Q: How can a nanobody grip a surface that mixes oily leucines, a charged glutamate and polar backbone, when each needs a different chemical partner? The target is a sulfur carrier protein.

Target sequence: MSTISVNGKNLQTTHQTVQLVINELGLSQGRYAVEVDGELTPKSELAQLRIVEGMNIEVVQAVGGG

Starting nanobody: QVQLVESGGGLVQPGGSLRLSCAASGFTFSKDFYNWVRQPPGKGLEWVSGILGSGAVTTYADSVEGRFTIIRDNDKKMVYLQMTSLKTEDTAVYYCAREGNSFRFGTGAGLEVEGQGTQVTVSS

Structure prediction before any mutation:
Amino acid sequence: MSTISVNGKNLQTTHQTVQLVINELGLSQGRYAVEVDGELTPKSELAQLRIVEGMNIEVVQAVGGG
Amino acid sequence: QVQLVESGGGLVQPGGSLRLSCAASGFTFSKDFYNWVRQPPGKGLEWVSGILGSGAVTTYADSVEGRFTIIRDNDKKMVYLQMTSLKTEDTAVYYCAREGNSFRFGTGAGLEVEGQGTQVTVSS
Repeated sequence: MSTISVNGKNLQTTHQTVQLVINELGLSQGRYAVEVDGELTPKSELAQLRIVEGMNIEVVQAVGGG
Repeated sequence: QVQLVESGGGLVQPGGSLRLSCAASGFTFSKDFYNWVRQPPGKGLEWVSGILGSGAVTTYADSVEGRFTIIRDNDKKMVYLQMTSLKTEDTAVYYCAREGNSFRFGTGAGLEVEGQGTQVTVSS
């Protein structure tokens, strides 16, 4: 179980990857970009990017997208 | 229809522990998001904790973080609140609340109390 931040909100998760977290939060619909700990992360890498304690994730939704 | 029944409350001394239960019925339990909210004496509802459908994502109000743990058992259609290090300020009627379409990170807006609640009294 890890404590992480998503879009400035603290949450705890047992998900192993960033992709799983953003999917369950409903943030992966439409066009979006992801930064992990300040670094832009390609969407194709999110399924292999492991959640670690204290990770900071920012998800930016595209205009008109979900 | 979803029905929610809270239980497990009681009288406990400061520093004590309790585990609250919320029994849910309904076909959408595994997709629904659940929250614990509480109503202290003479006050409005206060959001406490939330848990997403899989149980793999949880959130807590700052006032309870580190002391309370929210858990769900999708097979049994149960939501629990494990409370430790209880303080007199935790005295309230506790309700579980269903949030069927989106997770709101403890804003309290749009939460509907459906059950009778369970009384928690923390008193020395």

A: In the starting model, binder A56 and T58 pair backbone to backbone with target T14 and Q12. Binder G53 and S54 hydrogen-bond to target E24, on a helix, while binder L52, V57 and T59 cover the target leucines. All structures and binding outcomes here are computed, not measured. Numbering runs sequentially along each chain rather than by an antibody scheme.

Q: Does swapping A56→N + T58→F in the binder disrupt its association with the target?

A: Yes, predicted association is weaker. Besides pairing with the target backbone, A56 rests against target H15. The variant has no reliable placement, so its contacts are unknown. Larger side chains may crowd this close approach, but neither swap can be blamed alone.

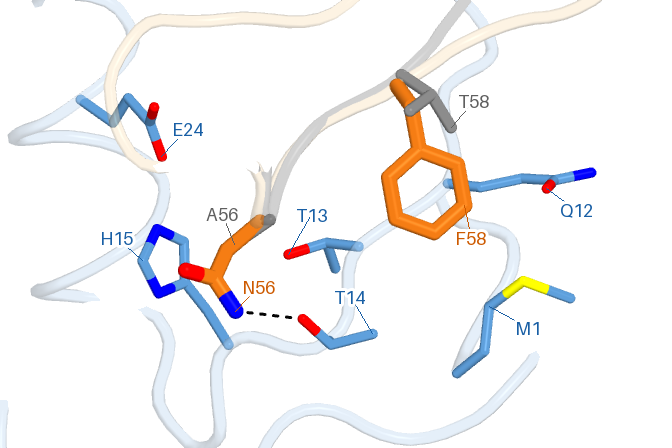
A56→N + T58→F near target Q12, T14 and H15, with old side chains gray, new ones orange and target residues blue. Dashes in these pictures mark polar contacts in a single prediction; the text goes by what most predictions agree on, which may be fewer bonds.

Q: Does the G55→N + T59→L variant retain less affinity than the running best, still the starting design?

A: Yes, it is predicted to retain less. G55 only grazes target E24, and T59 lies against target L11. Leucine might seem a good partner for that strand leucine, but the modelled complex is too uncertain to show what either swap does.

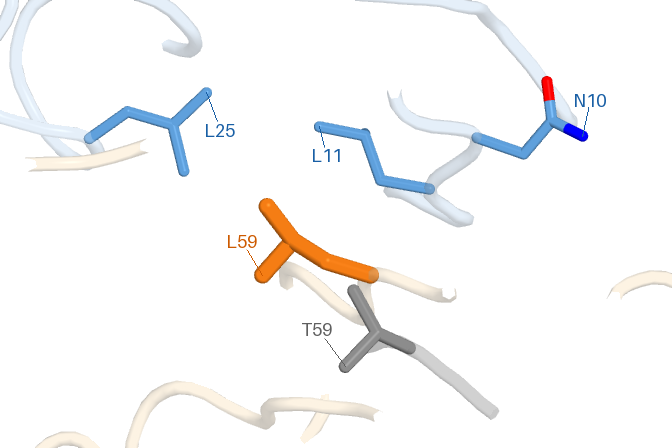
T59→L beside target N10, L11 and L25.

Q: Does the nanobody bind better with V57→R?

A: No, it is expected to bind worse. Valine makes a nonpolar contact with target L11, and no convincing arrangement emerges with arginine. A long, charged side chain probably fits poorly against that leucine.

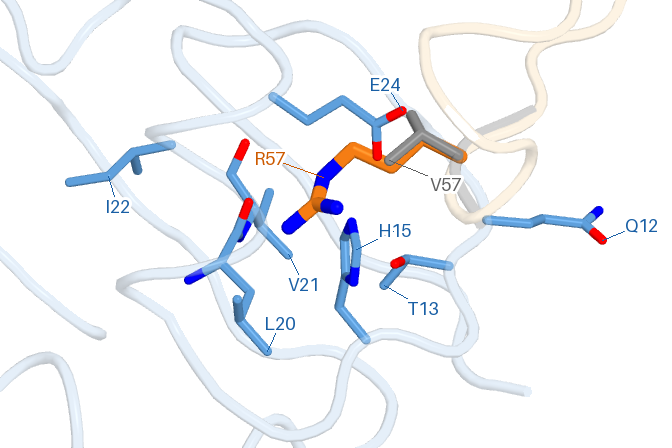
V57→R laid onto the earlier design's pose, near target H15, V21 and E24.

Q: I'm worried S54→Q + V57→I might wreck binding. Should I be?

A: No, predicted binding is about the same. S54 hydrogen-bonds to target E24, whereas Q54 finds no steady partner. I57 keeps valine's contact with target L11 and also reaches target H15, E24 and L25. Extra packing may offset the lost bonds. Neither swap is carried forward.

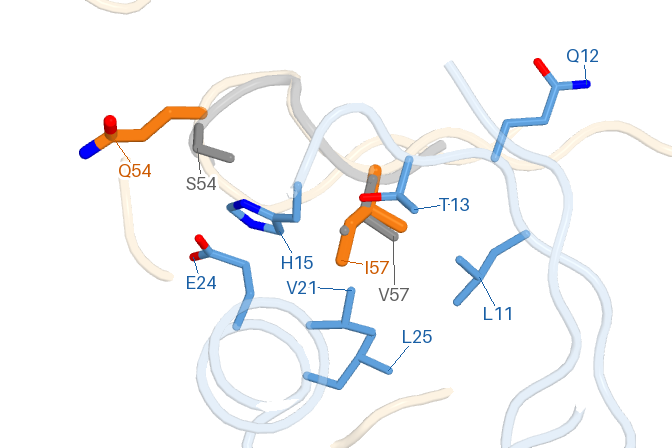
S54→Q + V57→I with target L11, H15, E24 and L25.

Q: Does V57→K compromise binding relative to the running best?

A: Yes, it compromises modelled binding. Valine's fit against target L11 gives way to an uncertain complex. As with arginine, the likely cost is drawing a charge out of water toward a nonpolar surface.

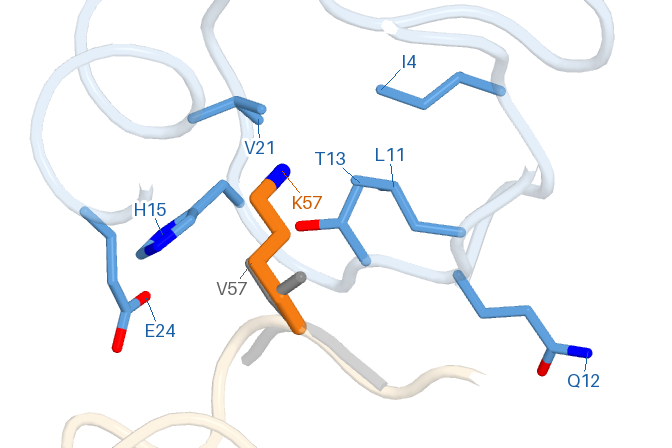
V57→K laid onto the earlier design's pose, near target L11, H15 and E24.

Q: Does L52→R disrupt association?

A: Yes, computed association suffers. L52 leans on E24 and L25 of the target helix. Arginine could in principle form a salt bridge with the glutamate, but no trustworthy structure supports one. It may simply be too long for the space.

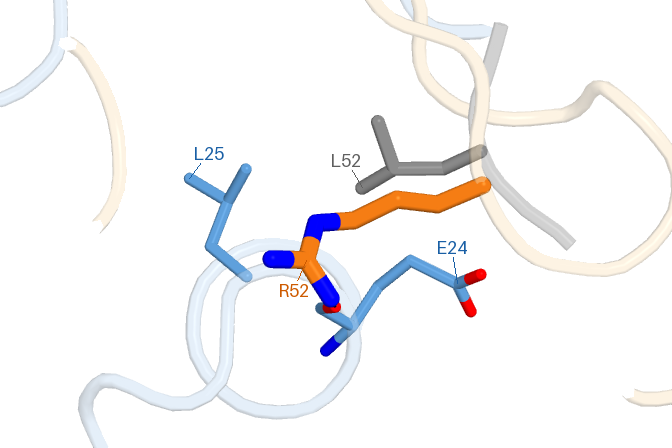
L52→R beside target E24 and L25.

Q: Does the S102→P variant retain less affinity than the running best?

A: No, it is predicted to hold more, and it becomes the running best. S102, in the nanobody's third binding loop, has no lasting target contact, while proline just brushes target L25. So light a touch hardly explains the gain. Proline restricts the backbone and may steady the loop in a useful shape.

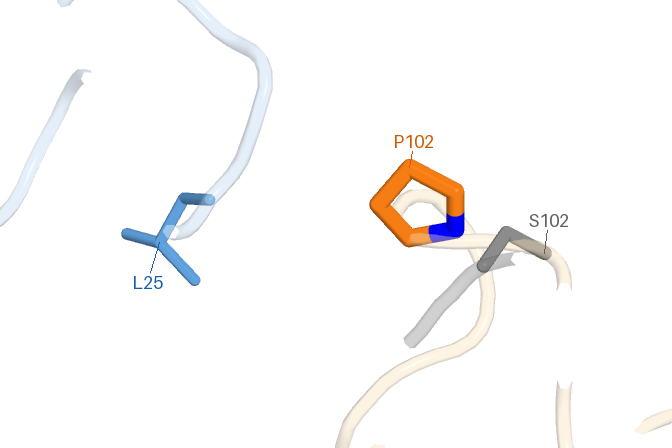
S102→P beside target L25.

Q: Is binding better with S54→V + T58→I?

A: No, the prediction is worse. Valine lacks the hydroxyl that S54 offers target E24, while T58 binds target Q12 through backbone atoms that isoleucine also has. That casts suspicion on position 54, though the swaps come together and the new contacts are unresolved.

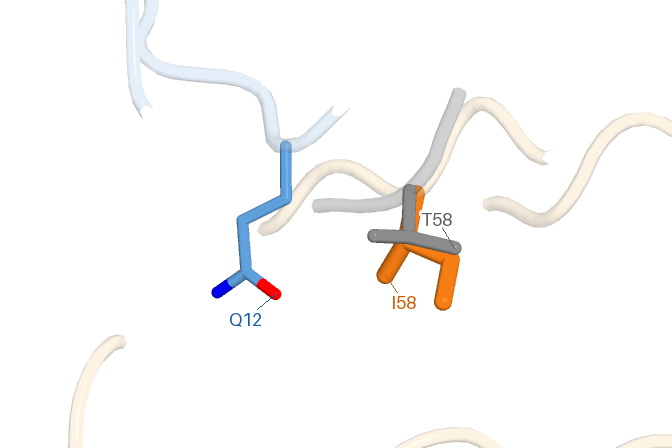
T58→I beside target Q12.

Q: Should I worry that A56→S + T58→G might wreck binding?

A: Yes, binding is predicted to worsen greatly. Both original residues pair with the target backbone, and the variant cannot be placed with confidence. Glycine may loosen that segment, and serine may suit target H15 less well than alanine does, but their effects cannot be separated.

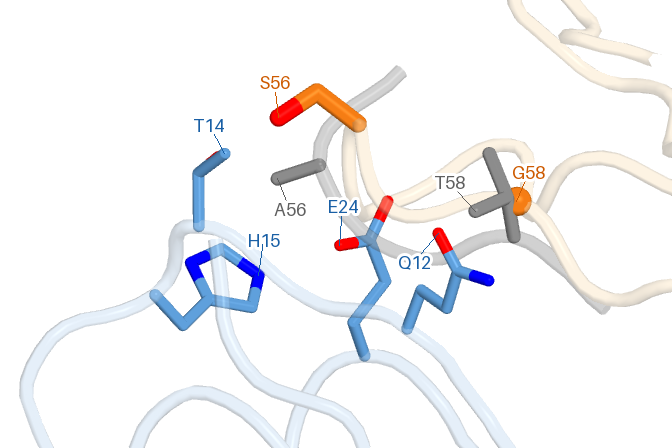
A56→S + T58→G laid onto the earlier design's pose, near target Q12, T14 and H15.

Q: Does S54→R + A56→H compromise binding?

A: Yes, severely, according to the prediction. Two small residues, one bonded to target E24 and the other tucked against the target's T14–H15 loop, become bulky together. No dependable pose results, and crowding is a plausible cause.

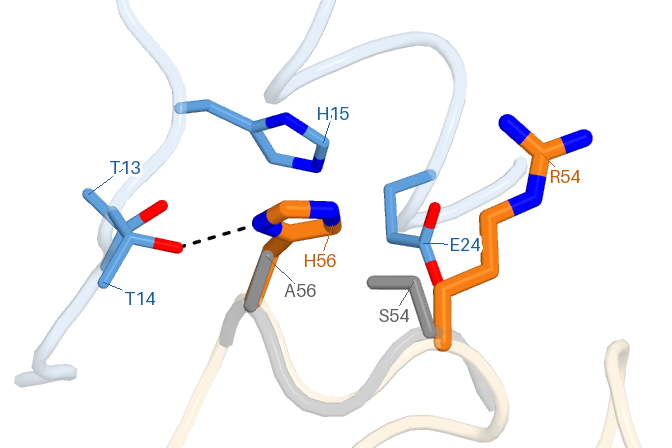
S54→R + A56→H with target T13, T14, H15 and E24.

Q: Does T58→I alone disrupt association?

A: No, predicted association is essentially unaffected. I58 keeps the backbone bond to target Q12 and adds contact with target M1, but the pose shifts. Binder F33 and N101 now engage target L25, and binder F103 meets target V6. In exchange, binder L52 leaves target L25, binder Y60 leaves target Q12, and binder S54 loses its backbone bond to target E24. The swap is not kept, but its neutrality points further toward S54→V as the trouble in that earlier pair.

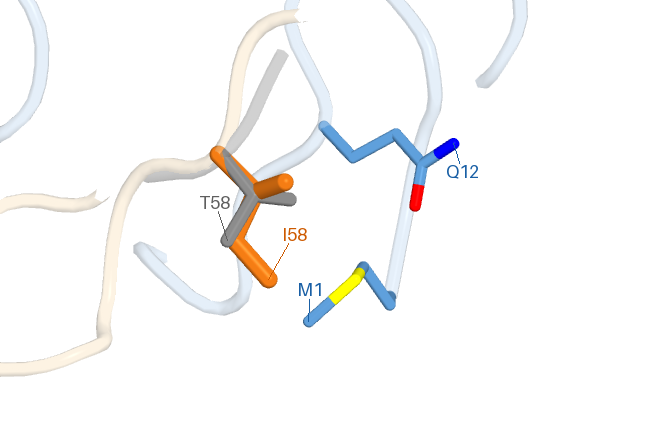
T58→I with target M1 and Q12.

Q: Does the variant with just G55→N retain less affinity than the running best?

A: Yes, its computed affinity is lower. Glycine's faint contact with target E24 does not explain this, and the variant's placement is unclear. Glycine allows tight turns and takes up little room, and this binder loop may need either property.

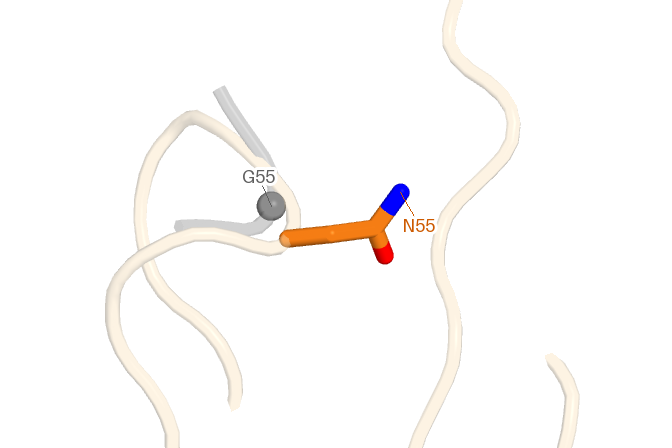
G55→N, with no target residue close enough to be drawn.

Q: Does the nanobody bind better with S54→T + V57→N?

A: No, predicted binding is far worse, with no credible docking arrangement. Threonine keeps a hydroxyl for target E24 but adds a methyl, while asparagine puts a polar amide where valine meets target L11. Losing that nonpolar contact would fit the arginine and lysine results, although threonine may contribute.

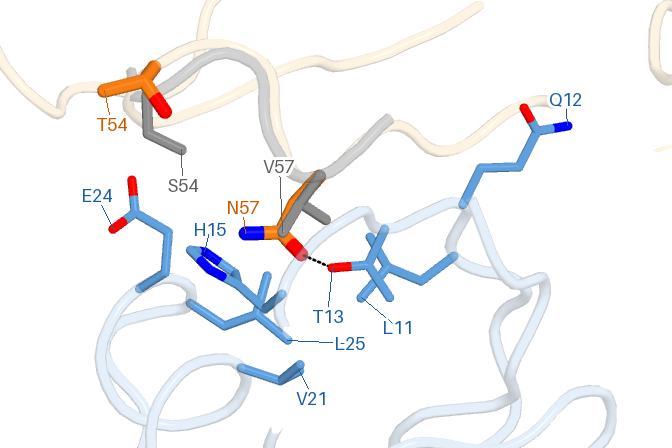
S54→T + V57→N with target L11, H15, E24 and L25.

Q: I'm worried T59→S + F103→L might spoil binding. Should I be?

A: No, the pair is expected to enhance it, and both swaps join P102 in the running best. Like threonine just before it, S59 touches target L11 and hydrogen-bonds to the backbone of target N10. At binder position 103, phenylalanine lies against target L27, whereas leucine meets neighboring G26. The smaller side chain may suit that target loop better, but neither swap is tested alone.

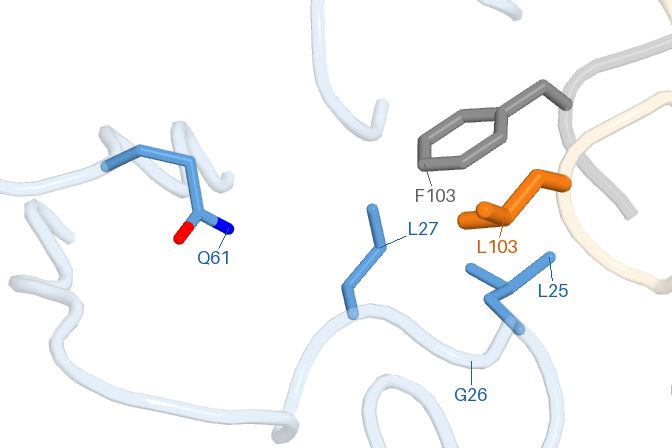
F103→L near target L25, G26 and L27.

Q: Does V57→F compromise binding relative to that design?

A: Yes, modelled binding falls sharply. Valine sits against target L11, but with phenylalanine the interface is poorly defined. Being nonpolar is apparently not enough: isoleucine is tolerated in its paired variant, while a broad aromatic ring probably exceeds the available room.

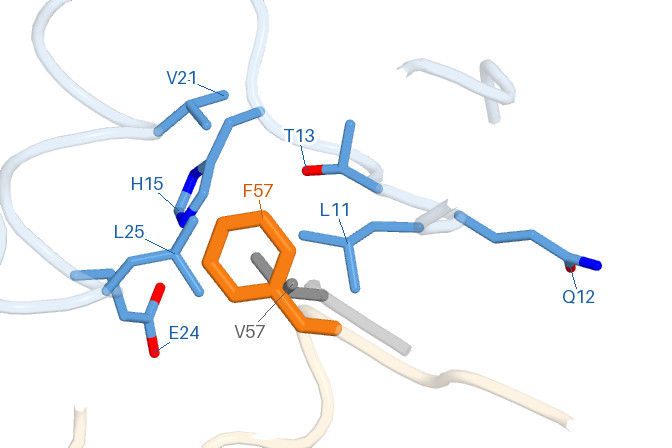
V57→F among target L11, H15, V21 and L25.

Q: Does L52→S + S59→T disrupt association?

A: No, association is predicted to improve, making this the running best. L52 contacts target E24 and L25. Serine gives up the leucine but stays against the glutamate and hydrogen-bonds to it, and binder F33 now rests on that glutamate too. The restored T59 keeps the same contacts with target N10 and L11. A small hydroxyl donor beside the carboxylate is an appealing explanation, though the pair does not isolate it.

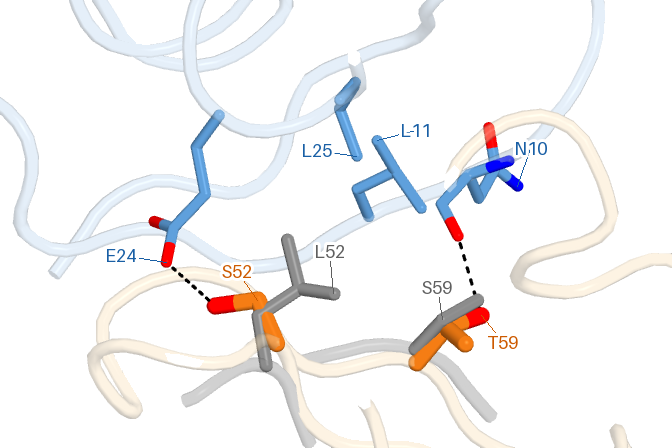
L52→S + S59→T with target N10, L11, E24 and L25.

Q: Does the T58→I + T59→S variant retain less affinity than the running best?

A: No, it retains about the same predicted affinity, and the running best stands. I58 preserves the backbone pairing with target Q12. S59 still bonds to the backbone of target N10, though it no longer touches target L11. Those hydrogen bonds may matter more here than the exact side chains.

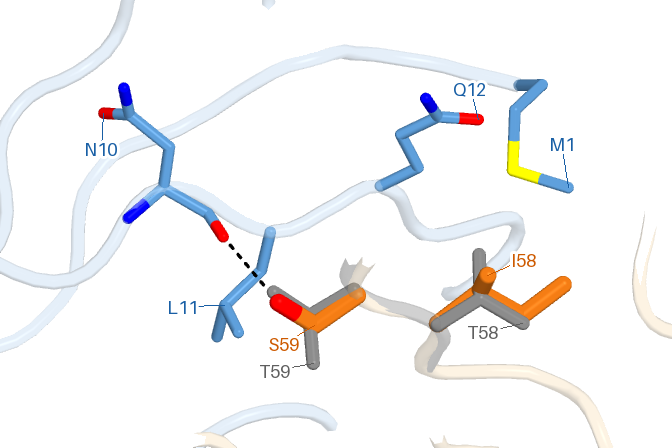
T58→I + T59→S with target M1, N10, L11 and Q12.

Q: Does the nanobody bind better with S52→L + T58→I?

A: No, it is predicted to bind far worse. Leucine cannot make serine's side-chain hydrogen bond to target E24, and the complex is too uncertain to tell whether I58 still pairs with target Q12. Since T58→I makes little difference alone or alongside T59→S, losing S52 is the likelier cause, although the swaps may act together.

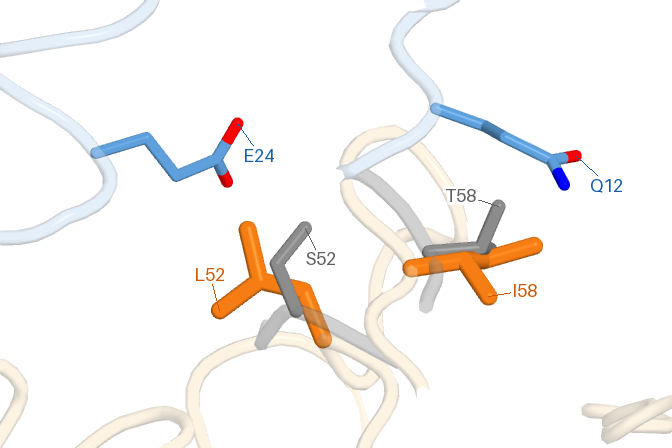
S52→L + T58→I with target Q12 and E24.

Q: Which design ranks best overall?

A: The one carrying L52→S + S102→P + F103→L. Its predicted binding is far better than the starting design's, and its interface is modelled with moderate confidence.

Its sequence: QVQLVESGGGLVQPGGSLRLSCAASGFTFSKDFYNWVRQPPGKGLEWVSGISGSGAVTTYADSVEGRFTIIRDNDKKMVYLQMTSLKTEDTAVYYCAREGNPLRFGTGAGLEVEGQGTQVTVSS

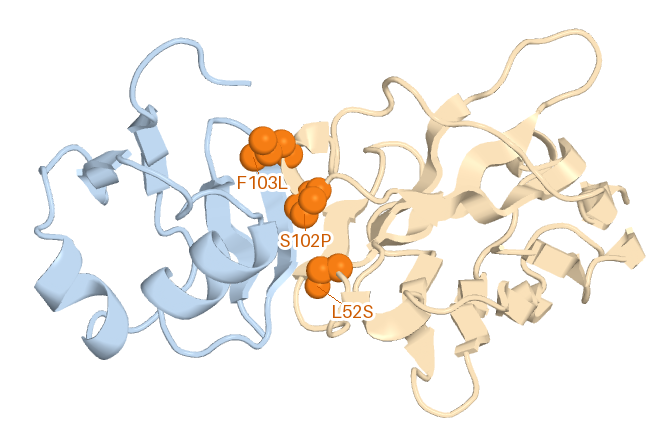
The whole final complex, with the target pale blue, the binder pale orange and side chains that differ from the start as orange spheres.

Q: What does this target want from a binder?

A: The predictions favor a close backbone fit along the target's N10–T14 stretch. Binder A56 and T58 provide the pairing, and threonine or serine at 59 bonds to target N10. Position 58 can accept isoleucine in some settings. Position 57 favors a compact nonpolar side chain, valine or perhaps isoleucine, against target L11.

At the helix, they favor small hydrogen-bonding partners around target E24: binder S52, S54 and the backbone of G53, with F33 packed alongside and glycine kept at 55. Nonpolar contacts complete the interface, with binder P102 on target L25, binder L103 on target L27, and binder F105 across target L11 and L25.

They disfavor positive charge or an aromatic ring at binder position 57, arginine at 52 and asparagine at 55. Less certainly, because the evidence comes from paired swaps, they argue against replacing A56, putting glycine or phenylalanine at 58, or trading the serines at 52 and 54 for nonpolar residues.